# A nanobody against an Enterococcus ribosomal protein acetyltransferase

The most distinctive residue of this site is a glutamate on a β-strand, where arginine, leucine and phenylalanine side chains from the starting nanobody converge. It belongs to the target, ribosomal protein S18-alanine N-acetyltransferase from Enterococcus. All structures and binding outcomes here are computed, and none has been checked by experiment.

Target sequence: MKNKLTLRRYYKHEEPTCLYELAAASYGQSPWRLDQFADDLRGERSLYFVAELAETSSPVGFISCHQILDEVEITNLAVHPSWSRQGIAKALLATLFATVASGEQLTKVFLEVRMSNEKAQQLYLGRGFEEISRRKHYYENPAEDALIMCKILPKLP

Starting nanobody: QVQLVESGGGLVQAGGSLRLSCAASGFLGILNIMAWYRQAPGKEREWVAAIRSVGGDPRYADSVKGRFTISRDNAKNTVYLQMNSLKPEDTAVYYCNVDNRGPGEPFGDYWGQGTQVTVSA

Modelled complex:
């Protein structure tokens, strides 16, 4: 990464607006309304991490997940397009993995992705995710198959 | 919206067995987690077992390991709890739960109405 970044936990008391704006910028349209981000951020099972520019504290990306026991599902991974291809998504994934890895059990990290989203699939494959399932006609607008991927984290030493 | 209906509860003597079922109706996302909880009178609701729709191993509370088995039939959107070697301490209302989302949606948490299990000494 060429610019200095801070990767940190984003807590339930913080404002949800930047999450909505980053998602809208990254996906072209936010998958969730602002109030849905607010509710999810305050949820007991949710974990959020943001990447910020160290100089300005400006948020440039985030990752969110939902954790139950040793199973984690990534719900969003968004990087502002102006900061793409600088390893931010990779750094957000690494921060998530380091946080949810366990010394007691093998943590499984899951996600679902559109079959047409080859860029995201290559990112996840490069980070050790594997395809474990497909579901026909899962997504709408447009109708599309889903790919289910899983990464098994090594135990903490 | 997801609706959950439990069945299979009843009265059984200690050492006996029961099999609970929970049928889900409505949309279940690919990566949902179905679980059983229980609540004895005057006590807090406690987690019993859980199983993910895809790729996850069954998980159990320590108090039921080796005696209870959770399984699911994804074609029927139904989760089962096989309860063996039942003890009076297992007496509770058993609730079905699903942690679920639609494609690209936030998670929602859904509960059944519960089914009574009574284990007599």

That glutamate is the target's Glu73. Numbering runs sequentially along each chain and follows no antibody convention. Each mutant is built on the running best, initially the starting nanobody, and compared with it.

## The flanks of the site

The substitution I30A, in CDR1, is predicted to improve binding. The binder's Ile30 lies against the target's Arg135, Tyr138 and Ile148, and alanine keeps the first two contacts. Elsewhere, the backbone hydrogen bond from the binder's Gly104 to the target's Trp32 drops out. These losses don't explain a gain, though a smaller side chain may let the loop settle more comfortably. I30A joins the running best.

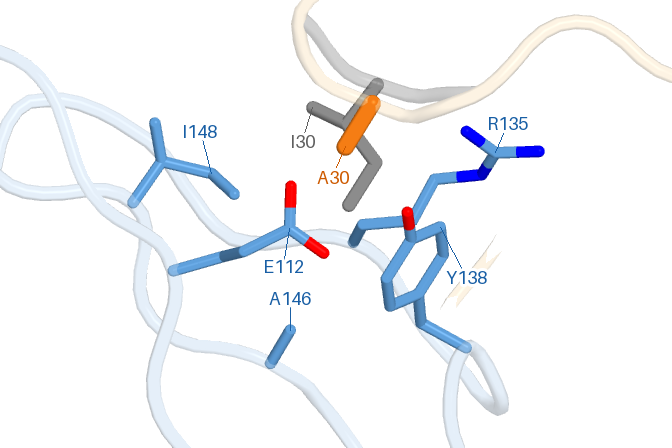
I30A beside the target's Arg135, Tyr138 and Ile148, with the old side chain in gray, the new one in orange and target residues in blue. Dashes in these pictures mark polar contacts in a single prediction; some don't hold up in repeat predictions, and the text doesn't count them.

With D99P, in CDR3, predicted affinity falls sharply. The binder's Asp99 makes a salt bridge with the target's Arg45 and a hydrogen bond with His66, whereas proline only grazes Arg45. The binder's Leu28 also loses its backbone hydrogen bond to the target's Arg135, and Pro103 leaves the target's Tyr138 and Tyr139. Proline offers no polar side chain and restricts the backbone, so it probably distorts the loop from its base. Asp99 stays.

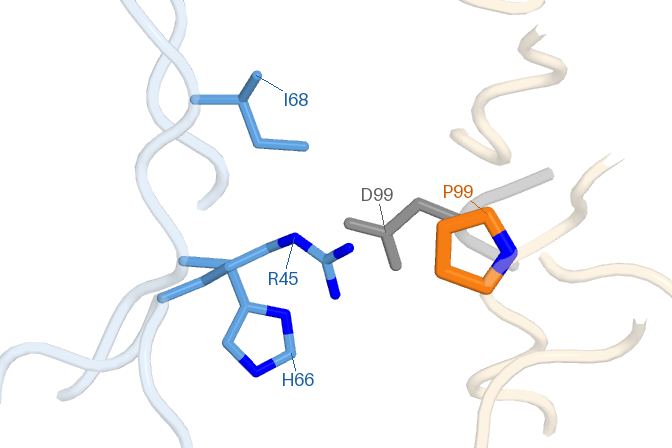
D99P with the target's Arg45, His66 and Ile68.

In CDR2, V54F is predicted to impair binding severely. The binder's valine rests on the target's Ile132, while phenylalanine meets Ser133 instead. That trades a hydrophobic partner for a small polar one, perhaps because the ring cannot fit where valine sits. The substitution is dropped.

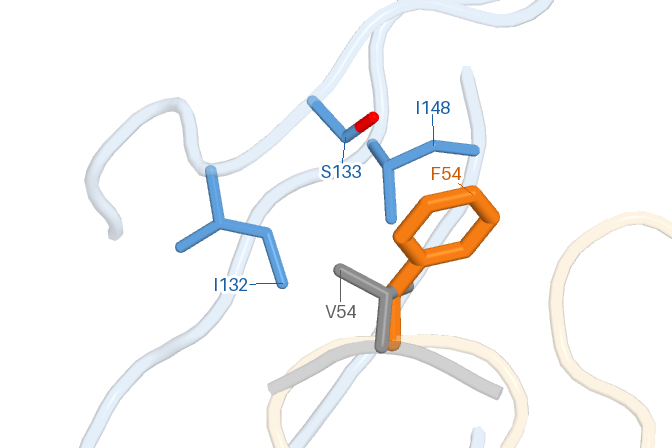
V54F near the target's Ile132, Ser133 and Ile148.

## Around Glu73 and Phe110

Combining L31Y in CDR1 with G104A in CDR3 sends predicted affinity steeply down. In the running best, Leu31 nestles against the target's Glu73, Phe110, Leu111 and Ile148, and Gly104 only brushes the target's Pro31 and Trp32. The mutant has no reliable docked arrangement to inspect. Tyrosine could be too large, or alanine could disturb a turn that needs glycine, but the effects cannot be separated. Neither is kept.

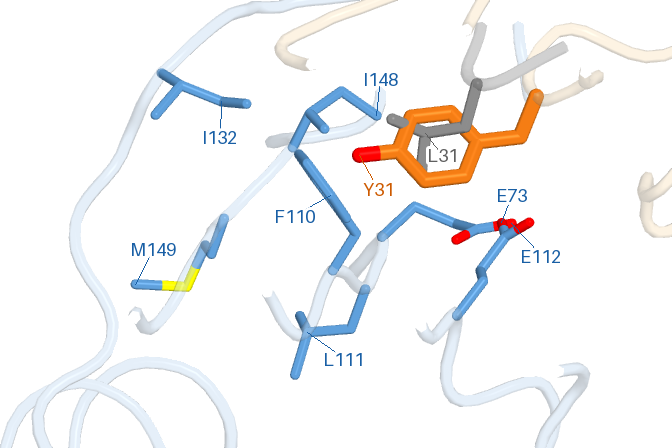
The L31Y substitution among the target's Glu73, Phe110, Leu111 and Ile148.

L31A, made alone, also brings a large fall in predicted affinity. Again the model cannot place the binder with confidence. A methyl group cannot span the largely hydrophobic patch that leucine covers between the target's Phe110, Leu111 and Ile148. The likely reading is that the binder's Leu31 is an anchor whose size and shape suit this patch, and it remains.

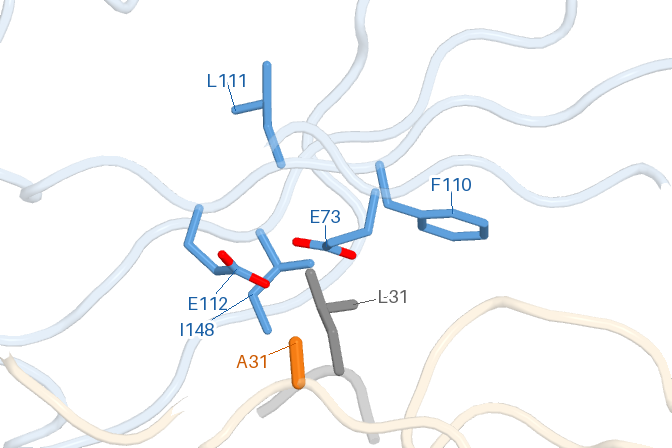
L31A with the target's Glu73, Phe110, Leu111 and Ile148.

The CDR2 substitution R52Y is predicted to impair binding greatly. The binder's Arg52 forms salt bridges with the target's Glu71 and Glu73 while lying against Phe110. No dependable binding geometry emerges with tyrosine. Its ring might suit a phenylalanine neighbor, but it has no positive charge for the glutamates, which is the probable problem. Arginine is retained.

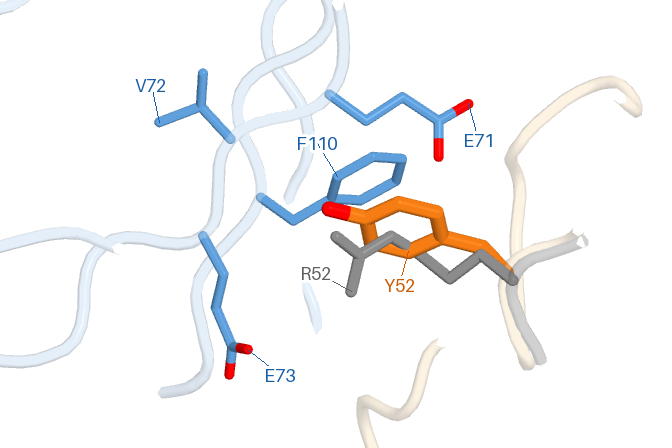
R52Y beside the target's Glu71, Glu73 and Phe110.

Predicted affinity drops heavily with G56H, also in CDR2. The binder's Gly56 makes only glancing contact with the target's Glu71, Lys108 and Phe110, and the mutant's placement is uncertain. Sparse contact need not mean spare room: histidine may crowd those residues, or the turn may need backbone angles that glycine adopts most easily. The running best is unchanged.

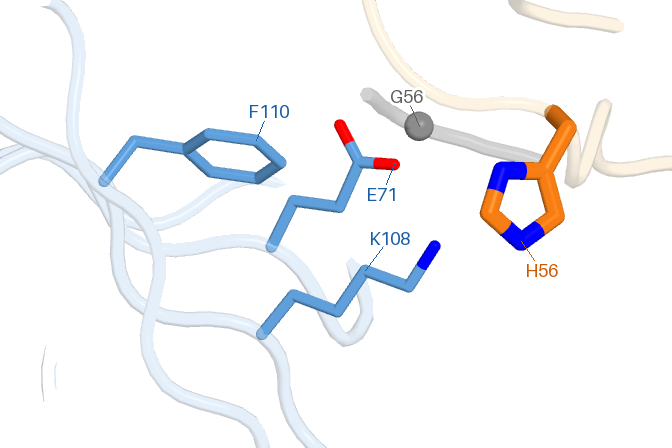
G56H, laid onto the earlier design's pose, with the target's Glu71, Lys108 and Phe110.

## CDR1, CDR2 and the tyrosine loop

With N32S, in CDR1, predicted affinity rises. Neither asparagine nor serine has a lasting contact with the target, and the binder's Asp109 loses its salt bridge to the target's Arg45. The contacts therefore don't account for the result. Serine may help shape the loop next to the binder's Leu31, but that is a guess. The running best now carries I30A and N32S.

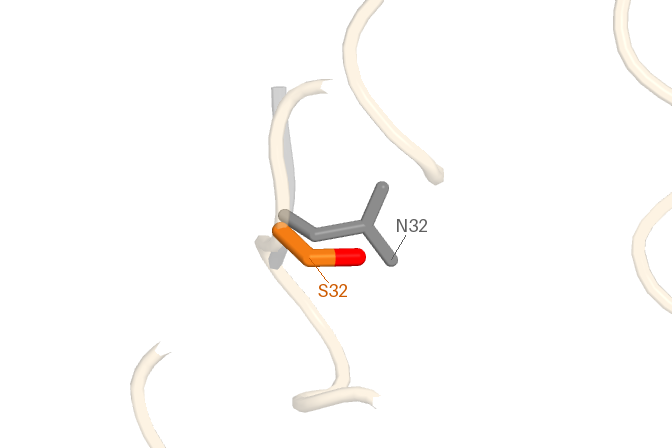
N32S, with no target residue close enough to be drawn.

P103M, in CDR3, is predicted to impair binding. The binder's Pro103 sits against Tyr138 and Tyr139 in a target loop, and methionine scarcely reaches either. Proline rings stack well on aromatic faces and also stiffen the backbone, so a flexible side chain plausibly gives up both fit and loop shape. Proline stays.

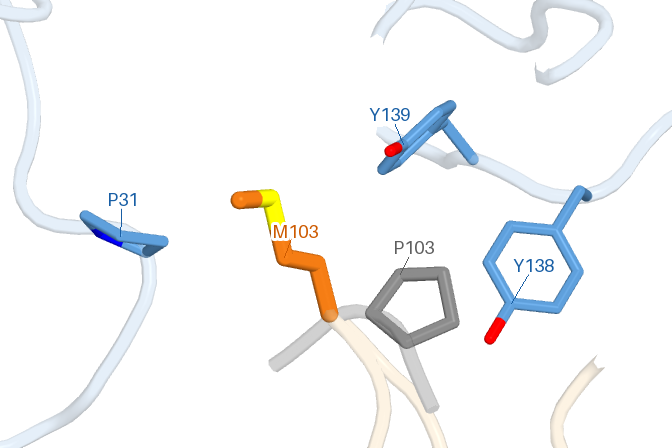
P103M near the target's Pro31, Tyr138 and Tyr139.

V54F comes up again, now with Ser32 in the binder, and predicted affinity falls a long way. Here the binder's Val54 touches both Ile132 and Ser133 of the target, while the phenylalanine mutant yields no trustworthy complex. The same outcome in both backgrounds supports the idea that this spot lacks room for an aromatic ring. Valine is kept.

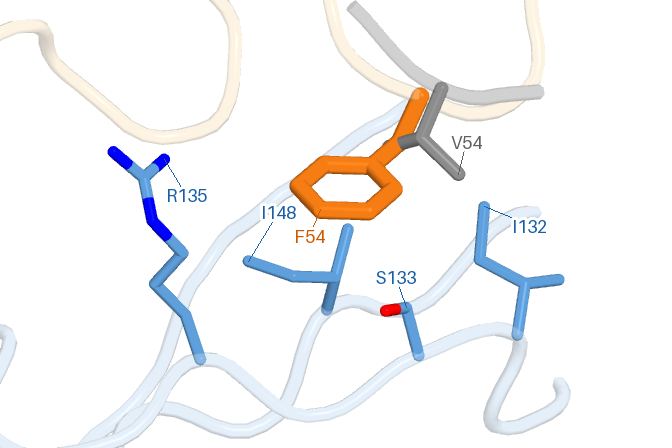
V54F alongside the target's Ile132, Ser133, Arg135 and Ile148.

For R52I, the prediction is badly impaired binding. Isoleucine still contacts the target's Glu71 and Phe110, but the salt bridges to Glu71 and Glu73 are gone, and the binder's Val54 slips off the target's Ser133. Taken with R52Y, this suggests that neither aromatic nor aliphatic packing can replace a long, positively charged side chain here. Arg52 remains in the binder.

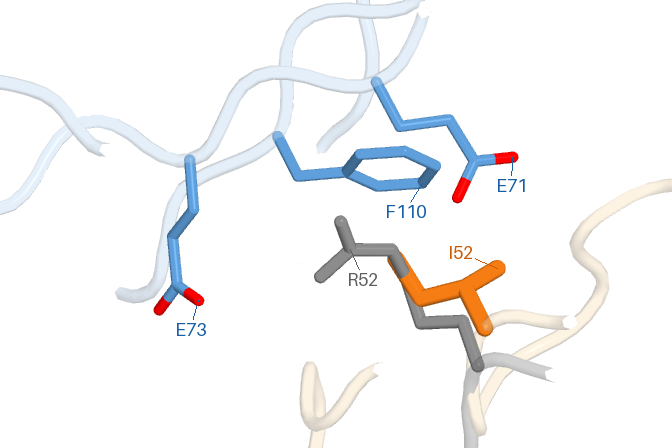
R52I with the target's Glu71, Glu73 and Phe110.

Back in CDR1, G29R lowers predicted affinity. The binder's Gly29 only skims the target's Arg135 and Tyr138, whereas arginine reaches Glu73 and Glu112 and forms salt bridges with both. The binder's Tyr37 also gains a hydrogen bond to the target's Arg45, but Pro103 shifts from the target's Tyr138 and Tyr139 to Thr75. Those glutamates already pair with the binder's Arg101, so the new arginine probably competes for them and displaces CDR3. It is not carried forward.

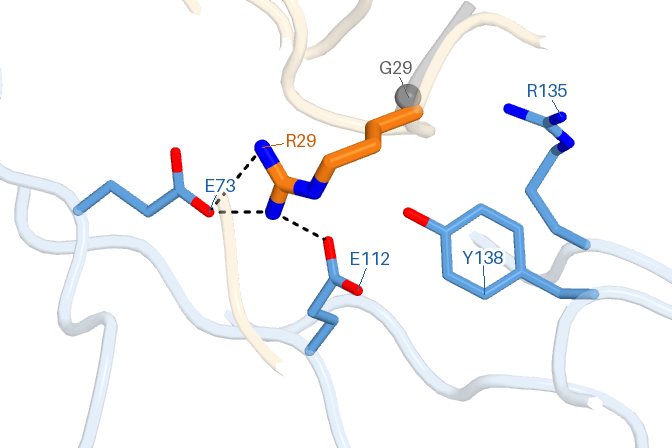
G29R among the target's Glu73, Glu112, Arg135 and Tyr138.

## Lys108, His66 and the CDR3 surface

Together, G55D in CDR2 and D99H in CDR3 are predicted to improve binding. The binder's Asp55 keeps glycine's backbone hydrogen bond to the target's Lys108 and adds contact with Ile132. His99 gives up aspartate's salt bridge to the target's Arg45, but hydrogen-bonds to His66 and lies against both His66 and Ile68.

Elsewhere, the binder's Asp109 pairs with Arg45 again, and its Arg52 and Arg59 settle against the target's Glu71 and Asp70, respectively. The binder's Val54 loses the target's Ser133, and Asp57 loses a backbone hydrogen bond to the target's Glu71. Added packing may explain the gain, and an acid near a lysine is chemically sensible, but neither substitution can be credited alone. Both enter the running best.

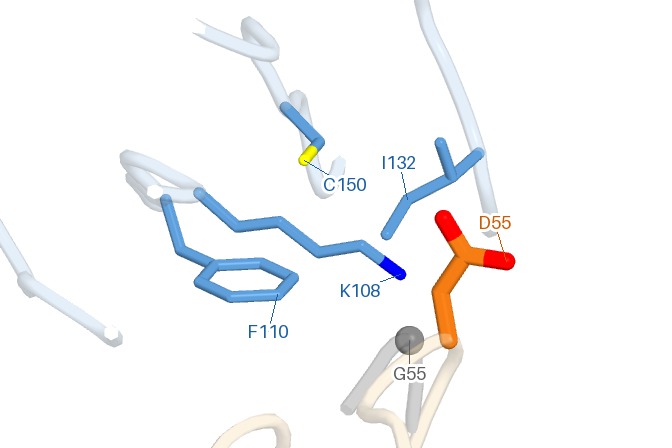
The G55D substitution beside the target's Lys108, Phe110 and Ile132.

Predicted affinity falls markedly with P103L. Leucine keeps the contacts with the target's Tyr138 and Tyr139 and adds Glu140, while the binder's Gly104 loses its backbone hydrogen bond to the target's Trp32. That bond also vanished with I30A, so it is unlikely to be the whole explanation. With P103M, the result suggests that proline's compact shape and backbone restraint matter more than simply touching the tyrosines. Leucine is discarded.

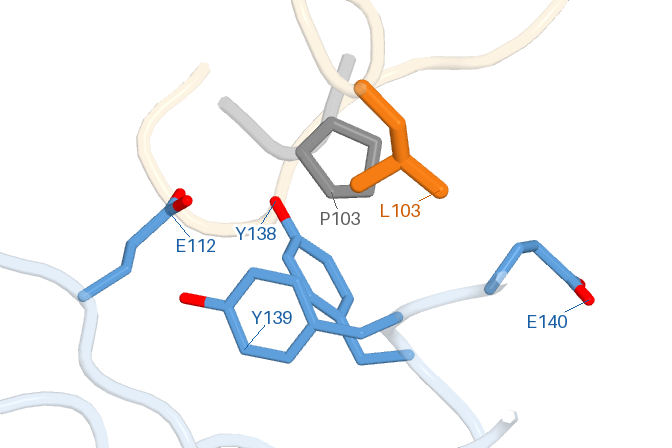
P103L with the target's Tyr138, Tyr139 and Glu140.

R101Y, in CDR3, is predicted to impair binding substantially. The binder's Arg101 forms salt bridges with the target's Glu73 and Glu112 and rests on Thr75. Tyrosine instead contacts Trp32 and Thr75 and hydrogen-bonds to the Thr75 backbone. The binder's His99 gains a hydrogen bond to the target's Glu73, and Pro106 meets the target's Asp40. However, the binder's Leu31 loses the target's Glu73 and Ile148, and the Gly104 bond to Trp32 breaks. The new contacts apparently cannot offset the missing charge and the loosened leucine, so Arg101 stays.

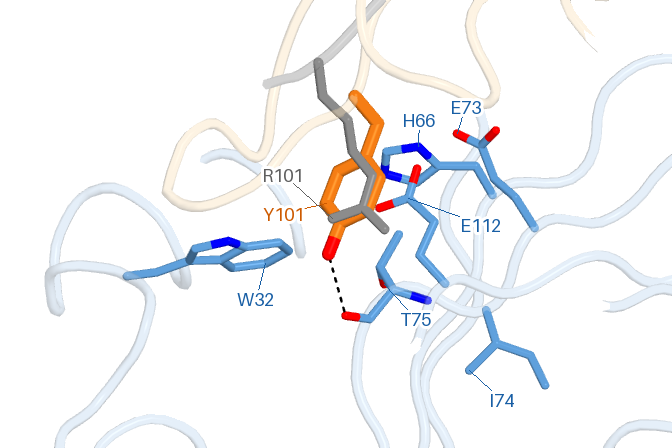
R101Y among the target's Trp32, Glu73, Thr75 and Glu112.

## What this target wants

The best design overall carries I30A, N32S, G55D and D99H. Its modelled interface is confident, and it is predicted to bind far better than the starting nanobody.

Final nanobody: QVQLVESGGGLVQAGGSLRLSCAASGFLGALSIMAWYRQAPGKEREWVAAIRSVDGDPRYADSVKGRFTISRDNAKNTVYLQMNSLKPEDTAVYYCNVHNRGPGEPFGDYWGQGTQVTVSA

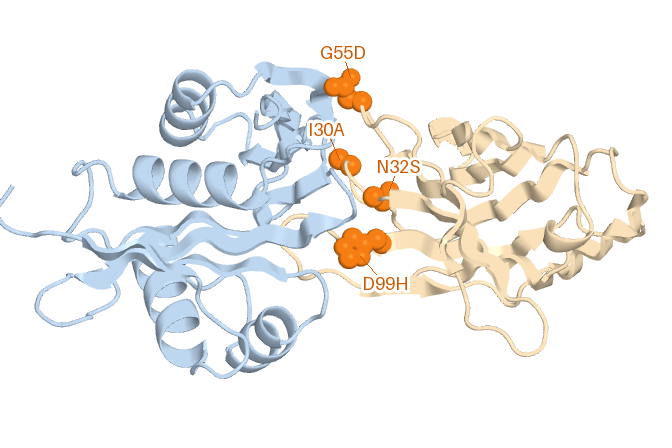
The final complex, with the target in pale blue, the binder in pale orange and side chains that differ from the start as orange spheres.

The predictions favor arginines at binder positions 52 and 101, sharing the target's Glu73 and reaching Glu71 and Glu112, respectively. They also favor leucine at binder position 31 for the target's Phe110, Leu111 and Ile148, and proline at 103 for its Tyr138 and Tyr139.

Around that core, the predictions favor small binder residues: glycine at 29 and 56, alanine at 30, serine at 32 and valine at 54. Asp55 and His99, facing the target's Lys108 and His66, are supported only as a pair. Other binder contacts are modelled but never varied, including Phe107 on the target's Glu73, and salt bridges from Asp57, Arg59 and Asp109 to the target's Lys108, Asp70 and Arg45, respectively.

The predictions argue against neutralizing either central arginine, shrinking Leu31 or replacing Pro103 with a longer hydrophobic side chain. They also disfavor bulky rings at binder positions 54 and 56, proline at 99, and an extra arginine at 29, where it reaches glutamates that already have a partner.